How does a protein grip a patch that is oily in the middle and charged at the edges? This site, on a ubiquitin-like protease domain-containing protein from the grass Panicum hallii, has loops bearing methionine, proline, leucine, tryptophan and histidine, beside a helix with tyrosine and both kinds of charge. A binder must bury the greasy parts without stranding the polar ones.

Target: MEFSPKMVIAPVLIHWHWCMYVWDFGRNKIIVLDPMDMPLGEEYMATKHRHSVSIMRAAMQEAKQRYFPNTPANMETWGIEYLTVFEARQHYIRSVRHVLREIL

Starting nanobody: QVQLQESGGGLVQAGGSLRLSCAASGTTGKIYVMGWYRQAPGKEREFVATIELRGIPLYADSVKGRFTISRDNAKNTVYLQMNSLKPEDTAVYYCAVVVRRGRWESYWGQGTQVTVSS

Structure prediction before any mutation:
């Protein structure tokens, strides 16, 4: 089965609130959407999400290999991008609603 | 307006210890994250440690195992116990807090100097 969506979305509970991780296959990026709009810099966000991102990256790579073996993607090489809620609205919220509408 | 009062900085020899404190006032709600950043001369401000409302700490790799962050929610105060200090820990240390006032907002202290001599 060919991998049709341009992105895959997973909700993740981090400490005391929900975040969303987006695998953007068009850009080869893992997008971390953390609703806490805090200008504390990339090292803070990387530290906060490091364990969860590591687990989810490996799980998604395994799922890709098992269910979409012909899709050329190596998520171990993908960079991570941290976005605020405002930035996500500019780039992803419309696309997320569209994908959910197509599936549900 | 949230105001932050830092204390505990100073001069110490390598291998020594210091304890930083920061008391927050002027908030009408919970302080969701409290923490410490530092900036050495000519360098960018960098993350040191944070502690969220339920007490979960995060540490920069460079300080893990040597620094311990804690908070007293009754006093709205965060502490940084700094042990096994190294000359590369020399910096101005800034207290930071995150509150929610319609939006998530951060506030920063004026900084306290920590100097570690070899």
């Amino acid at each position: 089965m060919e991998f049709s969506p341009k992105m895959v979305i997973a909700p993740v509970l981090i400490h005391w609130h929900w975040c969303m991780y987006v695998w953007d296959f068009g850009r080869n990026k893992i997008i971390v959407l953390d609703p806490m709009d805090m200008p504390l810099g990339e090292e803070y966000m990387a530290t906060k999400h490091r364990h969860s991102v590591s687990i989810m990256r490996a799980a998604m790579q395994e799922a890709k290999q098992r269910y979409f073996p012909n899709t050329p993607a190596n998520m171990e090489t993908w960079g991570i991008e941290y976005l605020t809620v405002f930035e996500a609205r500019q780039h992803y919220i419309r696309s997320v609603r569209h994908v959910l509408r197509e599936i549900l | 307006q949230v105001q932050l009062q830092e204390s505990g900085g100073g001069l110490v020899q390598a291998g020594g210890s210091l304890r930083l404190s920061c008391a927050a006032s002027g908030t009408t709600g919970k302080i969701y994250v409290m923490g410490w950043y530092r900036q050495a001369p000519g360098k960018e401000r960098e993350f040191v440690a944070t502690i969220e409302l339920r007490g979960i700490p995060l540490y920069a790799d460079s300080v893990k195992g040597r620094f311990t962050i804690s908070r007293d929610n009754a006093k709205n105060t965060v502490y940084l116990q700094m042990n096994s200090l190294k000359p590369e820990d020399t910096a101005v240390y800034y207290c930071a807090v995150v509150v929610r006032r319609g939006r998530w907002e951060s506030y920063w202290g004026q900084g306290t100097q920590v100097t570690v001599s070899s």

Structures and outcomes alike are computed here; none comes from an assay. Numbering runs sequentially along each chain, not by an antibody scheme. Changes are always in the nanobody, mostly in its binding loops (CDRs). Each design modifies the baseline, the best sequence so far, and only improvements carry forward.

Problem 1: In CDR2, Thr50 rests on target Tyr44 and Tyr59 grazes target Thr47. Does Thr50→Met + Tyr59→Thr reduce predicted binding?

Solution: Yes, it reduces it, and no reliable pose emerges. Methionine may be too long for the space beside Tyr44, though either change could be responsible.

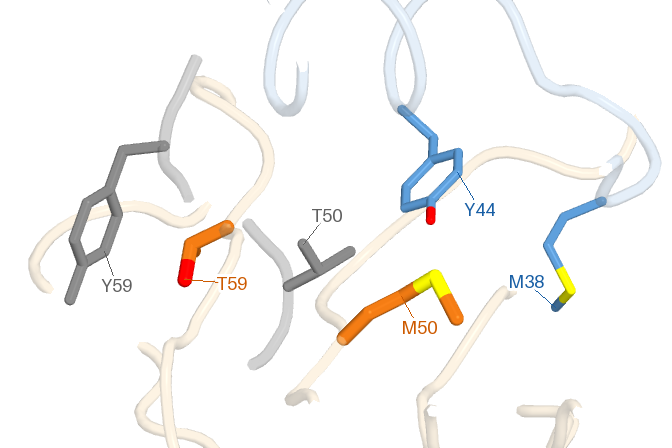
Thr50→Met + Tyr59→Thr near target Met38 and Tyr44, with old side chains gray, new ones orange and target residues blue. Only one of the repeated predictions is pictured each time, with dashes for its possible hydrogen bonds; the text goes by what most predictions agree on, which may be fewer bonds.

Problem 2: Ile56 in CDR2 touches target His15, and Ser106 in CDR3 touches target Pro39. Would you keep Ile56→Phe + Ser106→Leu or drop it?

Solution: Keep it; predicted binding improves, making this the baseline. Phe56 stays on His15, while Leu106 spans target Met38, Pro39 and Leu40. Leucine plausibly buries this oily stretch better than small, polar serine.

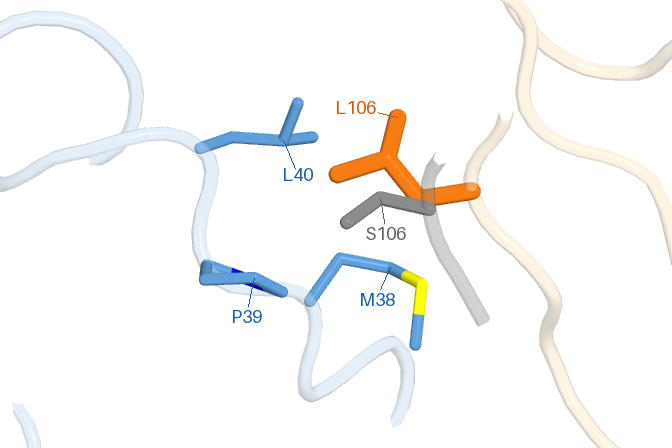
Ser106→Leu beside target Met38, Pro39 and Leu40.

Problem 3: In CDR2, Glu52 meets target His15 and Trp16, and Leu58 meets target Tyr44, Thr47 and Lys48. Is predicted binding increased, decreased or unchanged by Glu52→Lys + Leu58→Tyr?

Solution: Sharply decreased, with no dependable pose. Lysine may be repelled by target Lys48, and tyrosine may crowd the helix.

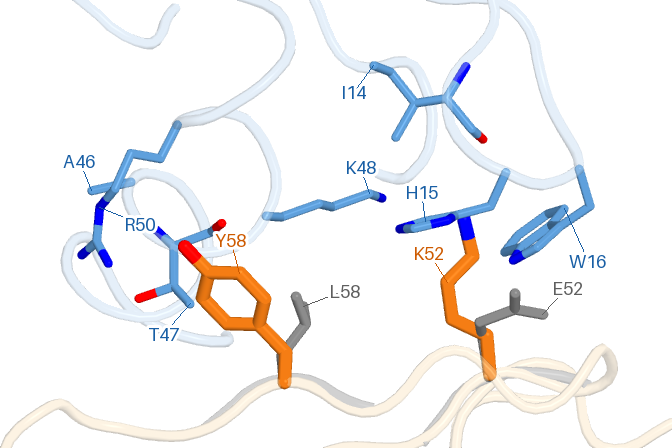
Glu52→Lys + Leu58→Tyr laid onto the baseline's pose, near target His15, Trp16, Thr47 and Lys48.

Problem 4: Thr50 contacts target Tyr44, and Trp104 in CDR3 covers target Trp16, Met36 and Met38. How does Thr50→Asn + Trp104→Glu compare with the baseline?

Solution: It probably underperforms by far, and the model cannot place it with confidence. A charge against two methionines is a likely cost, though Asn50 may contribute.

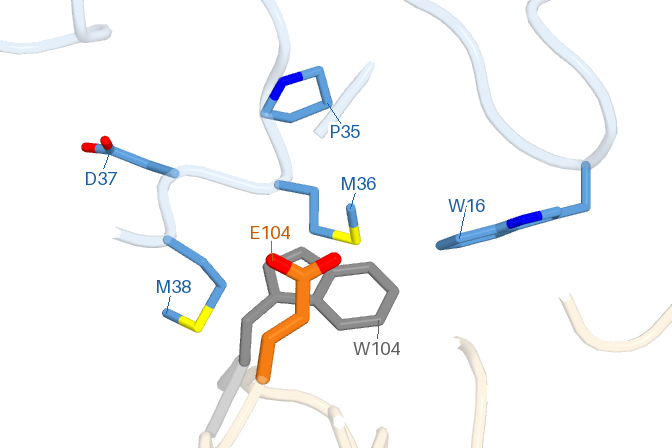
Trp104→Glu laid onto the baseline's pose, near target Trp16, Met36, Asp37 and Met38.

Problem 5: Tyr32 in CDR1 leans on target Trp16, and Tyr59 skims target Thr47. Does Tyr32→Phe + Tyr59→Thr reduce predicted binding?

Solution: No, binding holds. Both replacements keep those contacts, suggesting that Tyr32's hydroxyl and Tyr59's ring are dispensable. That casts suspicion on Met50 in design 1.

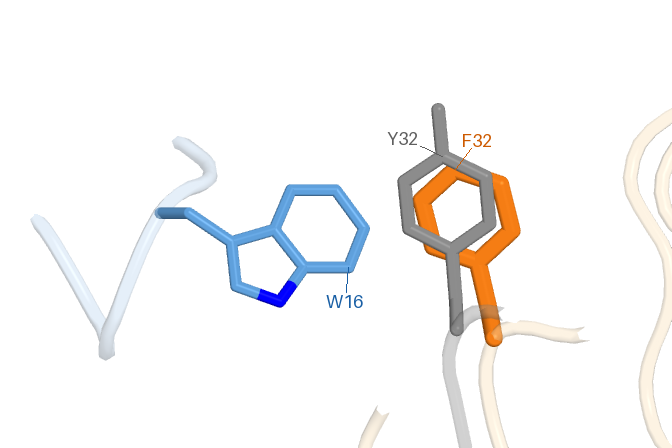
Tyr32→Phe beside target Trp16.

Problem 6: Phe56 sits on target His15, and Leu106 on target Met38, Pro39 and Leu40. Would you keep Phe56→Leu + Leu106→Gly?

Solution: Drop it; predicted binding suffers. Leu56 still reaches His15, but Gly106 makes no lasting contact, so the uncovered oily stretch is the likelier cause.

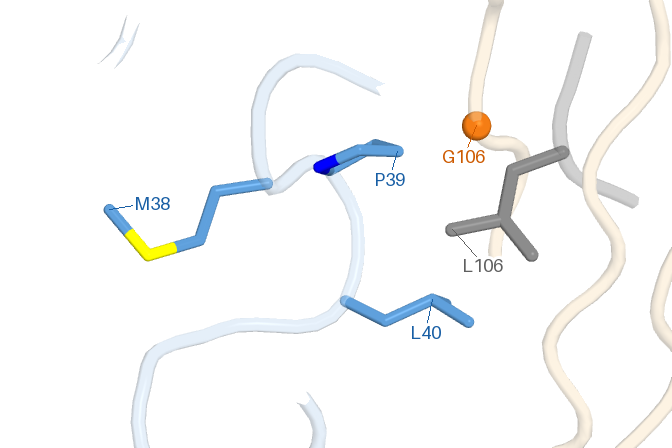
Leu106→Gly beside target Met38, Pro39 and Leu40.

Problem 7: In CDR3, Glu105 brushes target Met38, while Leu106 covers Met38 through Leu40. How would you classify the predicted effect of Glu105→Tyr + Leu106→Pro on binding?

Solution: Decreased. Tyr105 finds no stable partner, and Pro106 reaches only target Pro39. Proline's short, rigid ring probably covers too little and may distort the loop.

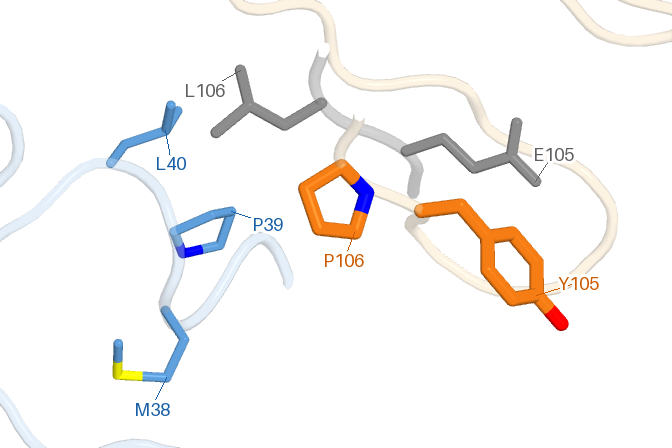
Glu105→Tyr + Leu106→Pro near target Met38, Pro39 and Leu40.

Problem 8: With Phe56 on target His15 and Leu106 along target Met38 through Leu40, how does Phe56→Leu + Leu106→Met measure up?

Solution: It probably underperforms the baseline. Leu56 retains His15, but Met106 touches only Leu40. Greasiness alone seems insufficient; leucine's branched shape may matter.

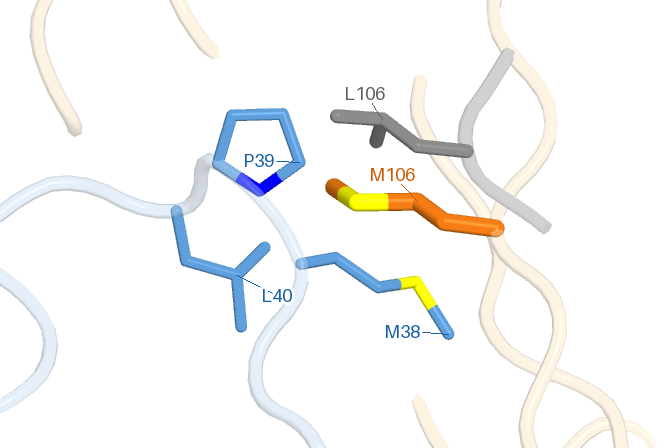
Leu106→Met beside target Met38, Pro39 and Leu40.

Problem 9: Tyr32 touches target Trp16, and Leu58 nestles against target Tyr44, Thr47 and Lys48. Does Tyr32→Phe + Leu58→Phe reduce predicted binding?

Solution: Yes, greatly. Phe32 moves to target Met36, and Phe58 trades Tyr44 for target His15. Since design 5 tolerates Phe32, the likely trouble is a ring fitting poorly at 58, echoing design 3.

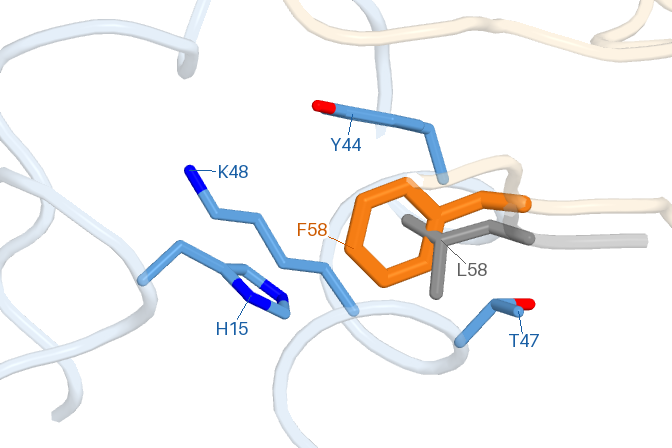
Leu58→Phe among target His15, Tyr44, Thr47 and Lys48.

Problem 10: Tyr32 and Trp104 both touch target Trp16, and Trp104 also covers target Met36 and Met38. Would you keep Tyr32→Ala + Trp104→Val?

Solution: Drop it; predicted binding falls. Ala32 only grazes Met36, which is also Val104's sole partner. Removing two large rings probably leaves too much surface uncovered.

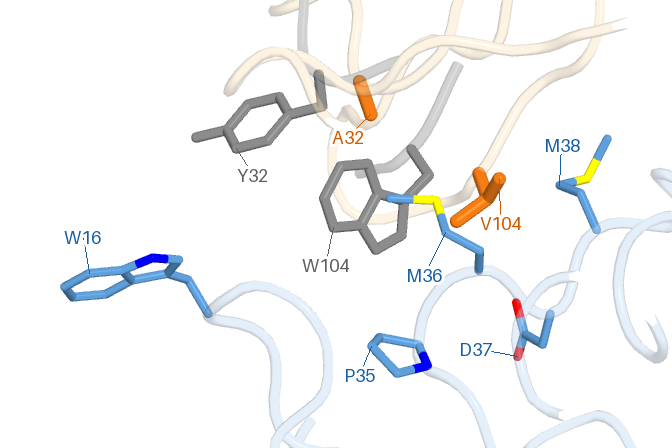
Tyr32→Ala + Trp104→Val near target Trp16, Met36 and Met38.

Problem 11: Tyr59 lightly contacts target Thr47, while Trp104 spans target Trp16, Met36 and Met38. Which way, if any, does Tyr59→Asn + Trp104→Val move predicted binding?

Solution: It decreases. Asn59 keeps the light contact, but Val104 meets only target Pro39. Both Val104 designs lose ground, suggesting valine is too small here.

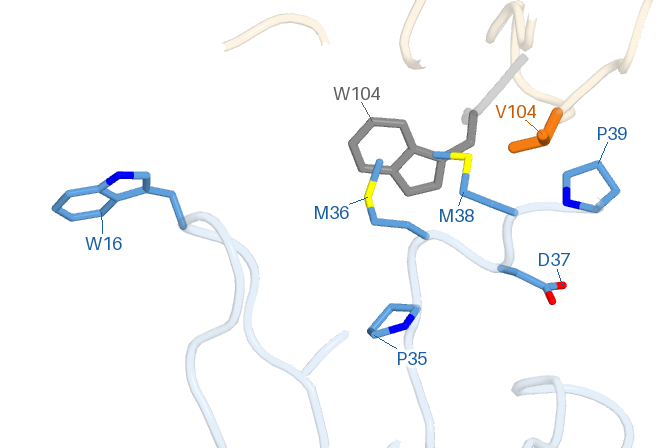
Trp104→Val near target Trp16, Met36, Met38 and Pro39.

Problem 12: Tyr59 borders target Thr47, and Val98 in CDR3 presses on target Met36 and Met38. How does Tyr59→Lys + Val98→Arg compare with the baseline?

Solution: It probably underperforms badly. Lys59 stays marginal, while Arg98 forms a salt bridge and a backbone hydrogen bond with target Asp37. However, the pose shifts, and nanobody Tyr37 loses its hydrogen bond to target Leu40's backbone. The charge pair apparently cannot repay the disturbed fit.

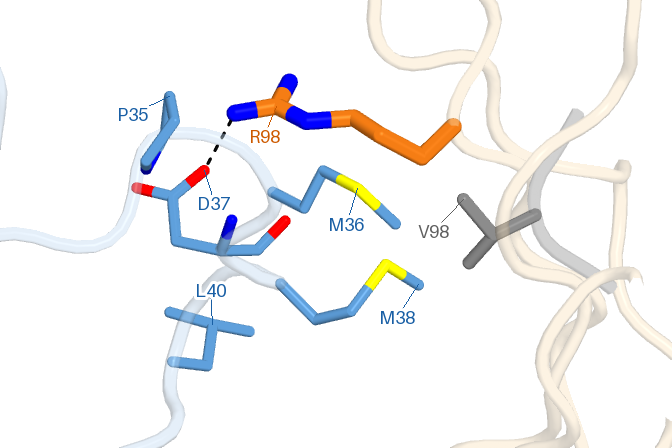
Val98→Arg near target Met36, Asp37, Met38 and Leu40.

Problem 13: Phe56 contacts target His15, and Leu106 lines target Met38 through Leu40. Does Phe56→Pro + Leu106→Arg reduce predicted binding?

Solution: Yes, it does. Pro56 keeps His15; Arg106 touches Pro39 and Leu40 and hydrogen-bonds to Pro39's backbone, but misses Met38. Nanobody Glu52 also gains polar contacts. These seemingly cannot offset lost oily packing or a proline in CDR2.

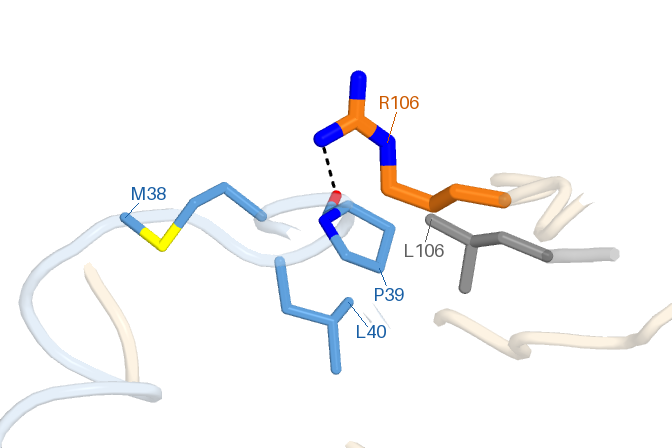
Leu106→Arg beside target Met38, Pro39 and Leu40.

Problem 14: Gly29 in CDR1 has no regular target partner, and Phe56 rests on target His15. Would you keep Gly29→Tyr + Phe56→Ile?

Solution: Either way; predicted binding hardly shifts, so the baseline stands. Tyr29 finds no partner, and Ile56 touches His15. Restoring isoleucine without evident cost suggests that Leu106 drives design 2's gain.

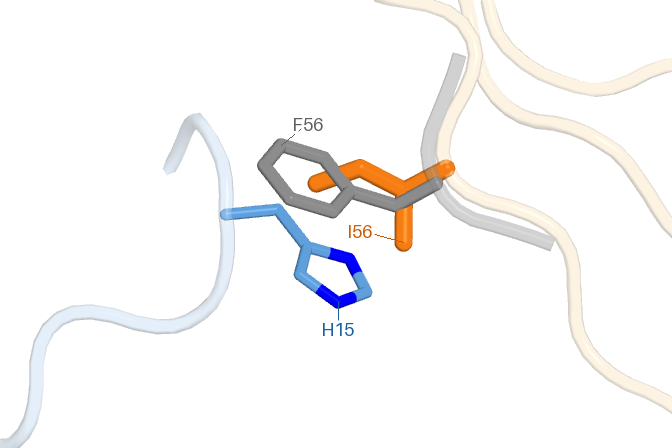
Phe56→Ile beside target His15.

Problem 15: Trp104 covers target Trp16, Met36 and Met38, and Leu106 covers Met38 through Leu40. Is predicted binding increased, decreased or unchanged by Trp104→Phe + Leu106→Ser?

Solution: Decreased. Phe104 touches target Pro35 and Met36, and Ser106 only Pro39. Both leave Met38, a plausible cost, although phenylalanine's share is unclear.

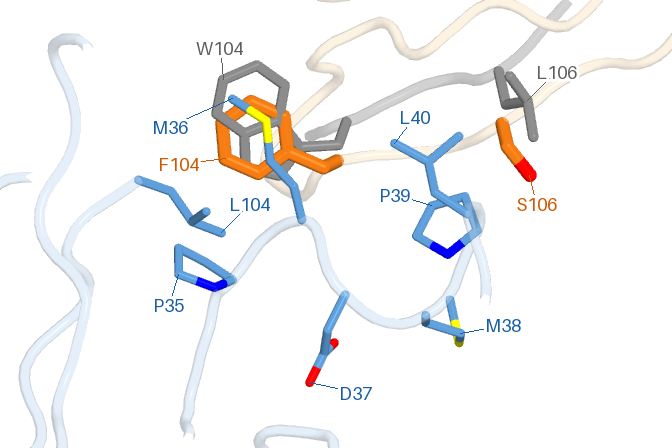
Trp104→Phe + Leu106→Ser along target Pro35 through Leu40.

Problem 16: In CDR1, Tyr32 touches target Trp16, and Val33 touches target Trp16 and Met36. How does Tyr32→Arg + Val33→Leu fare?

Solution: It probably outperforms the baseline, and replaces it. Arg32 lies against target His17 and hydrogen-bonds to it, while Leu33 reaches target Tyr44. Nanobody Phe56 picks up Trp16, and Glu52 hydrogen-bonds to target His15. Longer side chains may help by reaching new partners, but neither change is tested alone.

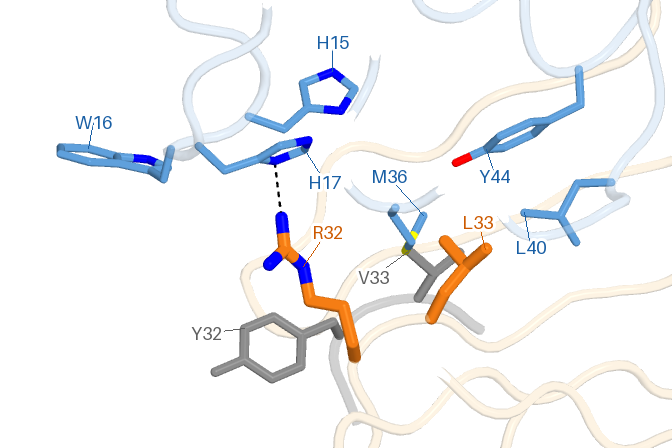
Tyr32→Arg + Val33→Leu near target Trp16, His17, Met36 and Tyr44.

Problem 17: Neither Lys30 in CDR1 nor Arg103 in CDR3 holds a consistent target contact. Does Lys30→Arg + Arg103→Pro reduce predicted binding?

Solution: No, binding holds and the baseline stays. The replacements also lack steady contacts, which likely explains the indifference.

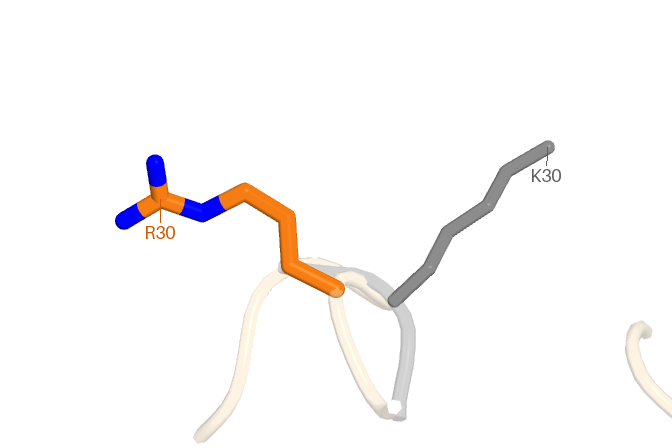
Lys30→Arg, with no target residue close enough to draw.

The best is design 16, carrying Tyr32→Arg + Val33→Leu + Ile56→Phe + Ser106→Leu. It is predicted to bind far better than the start, with moderate confidence in the interface.

Final nanobody: QVQLQESGGGLVQAGGSLRLSCAASGTTGKIRLMGWYRQAPGKEREFVATIELRGFPLYADSVKGRFTISRDNAKNTVYLQMNSLKPEDTAVYYCAVVVRRGRWELYWGQGTQVTVSS

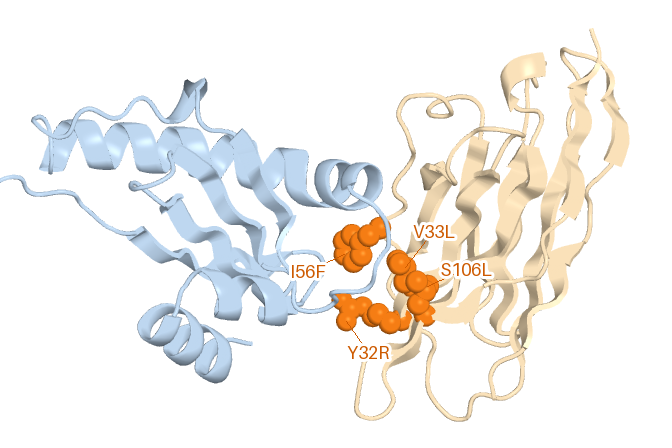
The final complex, with the target pale blue, the nanobody pale orange and side chains that differ from the start as orange spheres.

So what does this target want? The predictions favor shaped hydrophobic coverage of its Met36 to Leu40 loop: compact Val98, broad Trp104 and branched Leu106 on the nanobody. Against the target's helix, they favor modestly sized Thr50 and Leu58. Nanobody Arg32 and Leu33 are favored as a pair, reaching target His17 and Tyr44, while position 56 accepts phenylalanine or isoleucine beside target His15.

The model also retains Glu52 on target His15 and several untested framework contacts: Tyr37 with target Leu40, Phe47 with the helix, and Asp61's salt bridge to target Arg50.

The predictions discourage rings at 58, smaller side chains at 104, replacing Leu106, reversing the charge at 52, and charges at 98 or 104, even when a salt bridge forms. Because every design pairs two changes, these assignments remain inferences.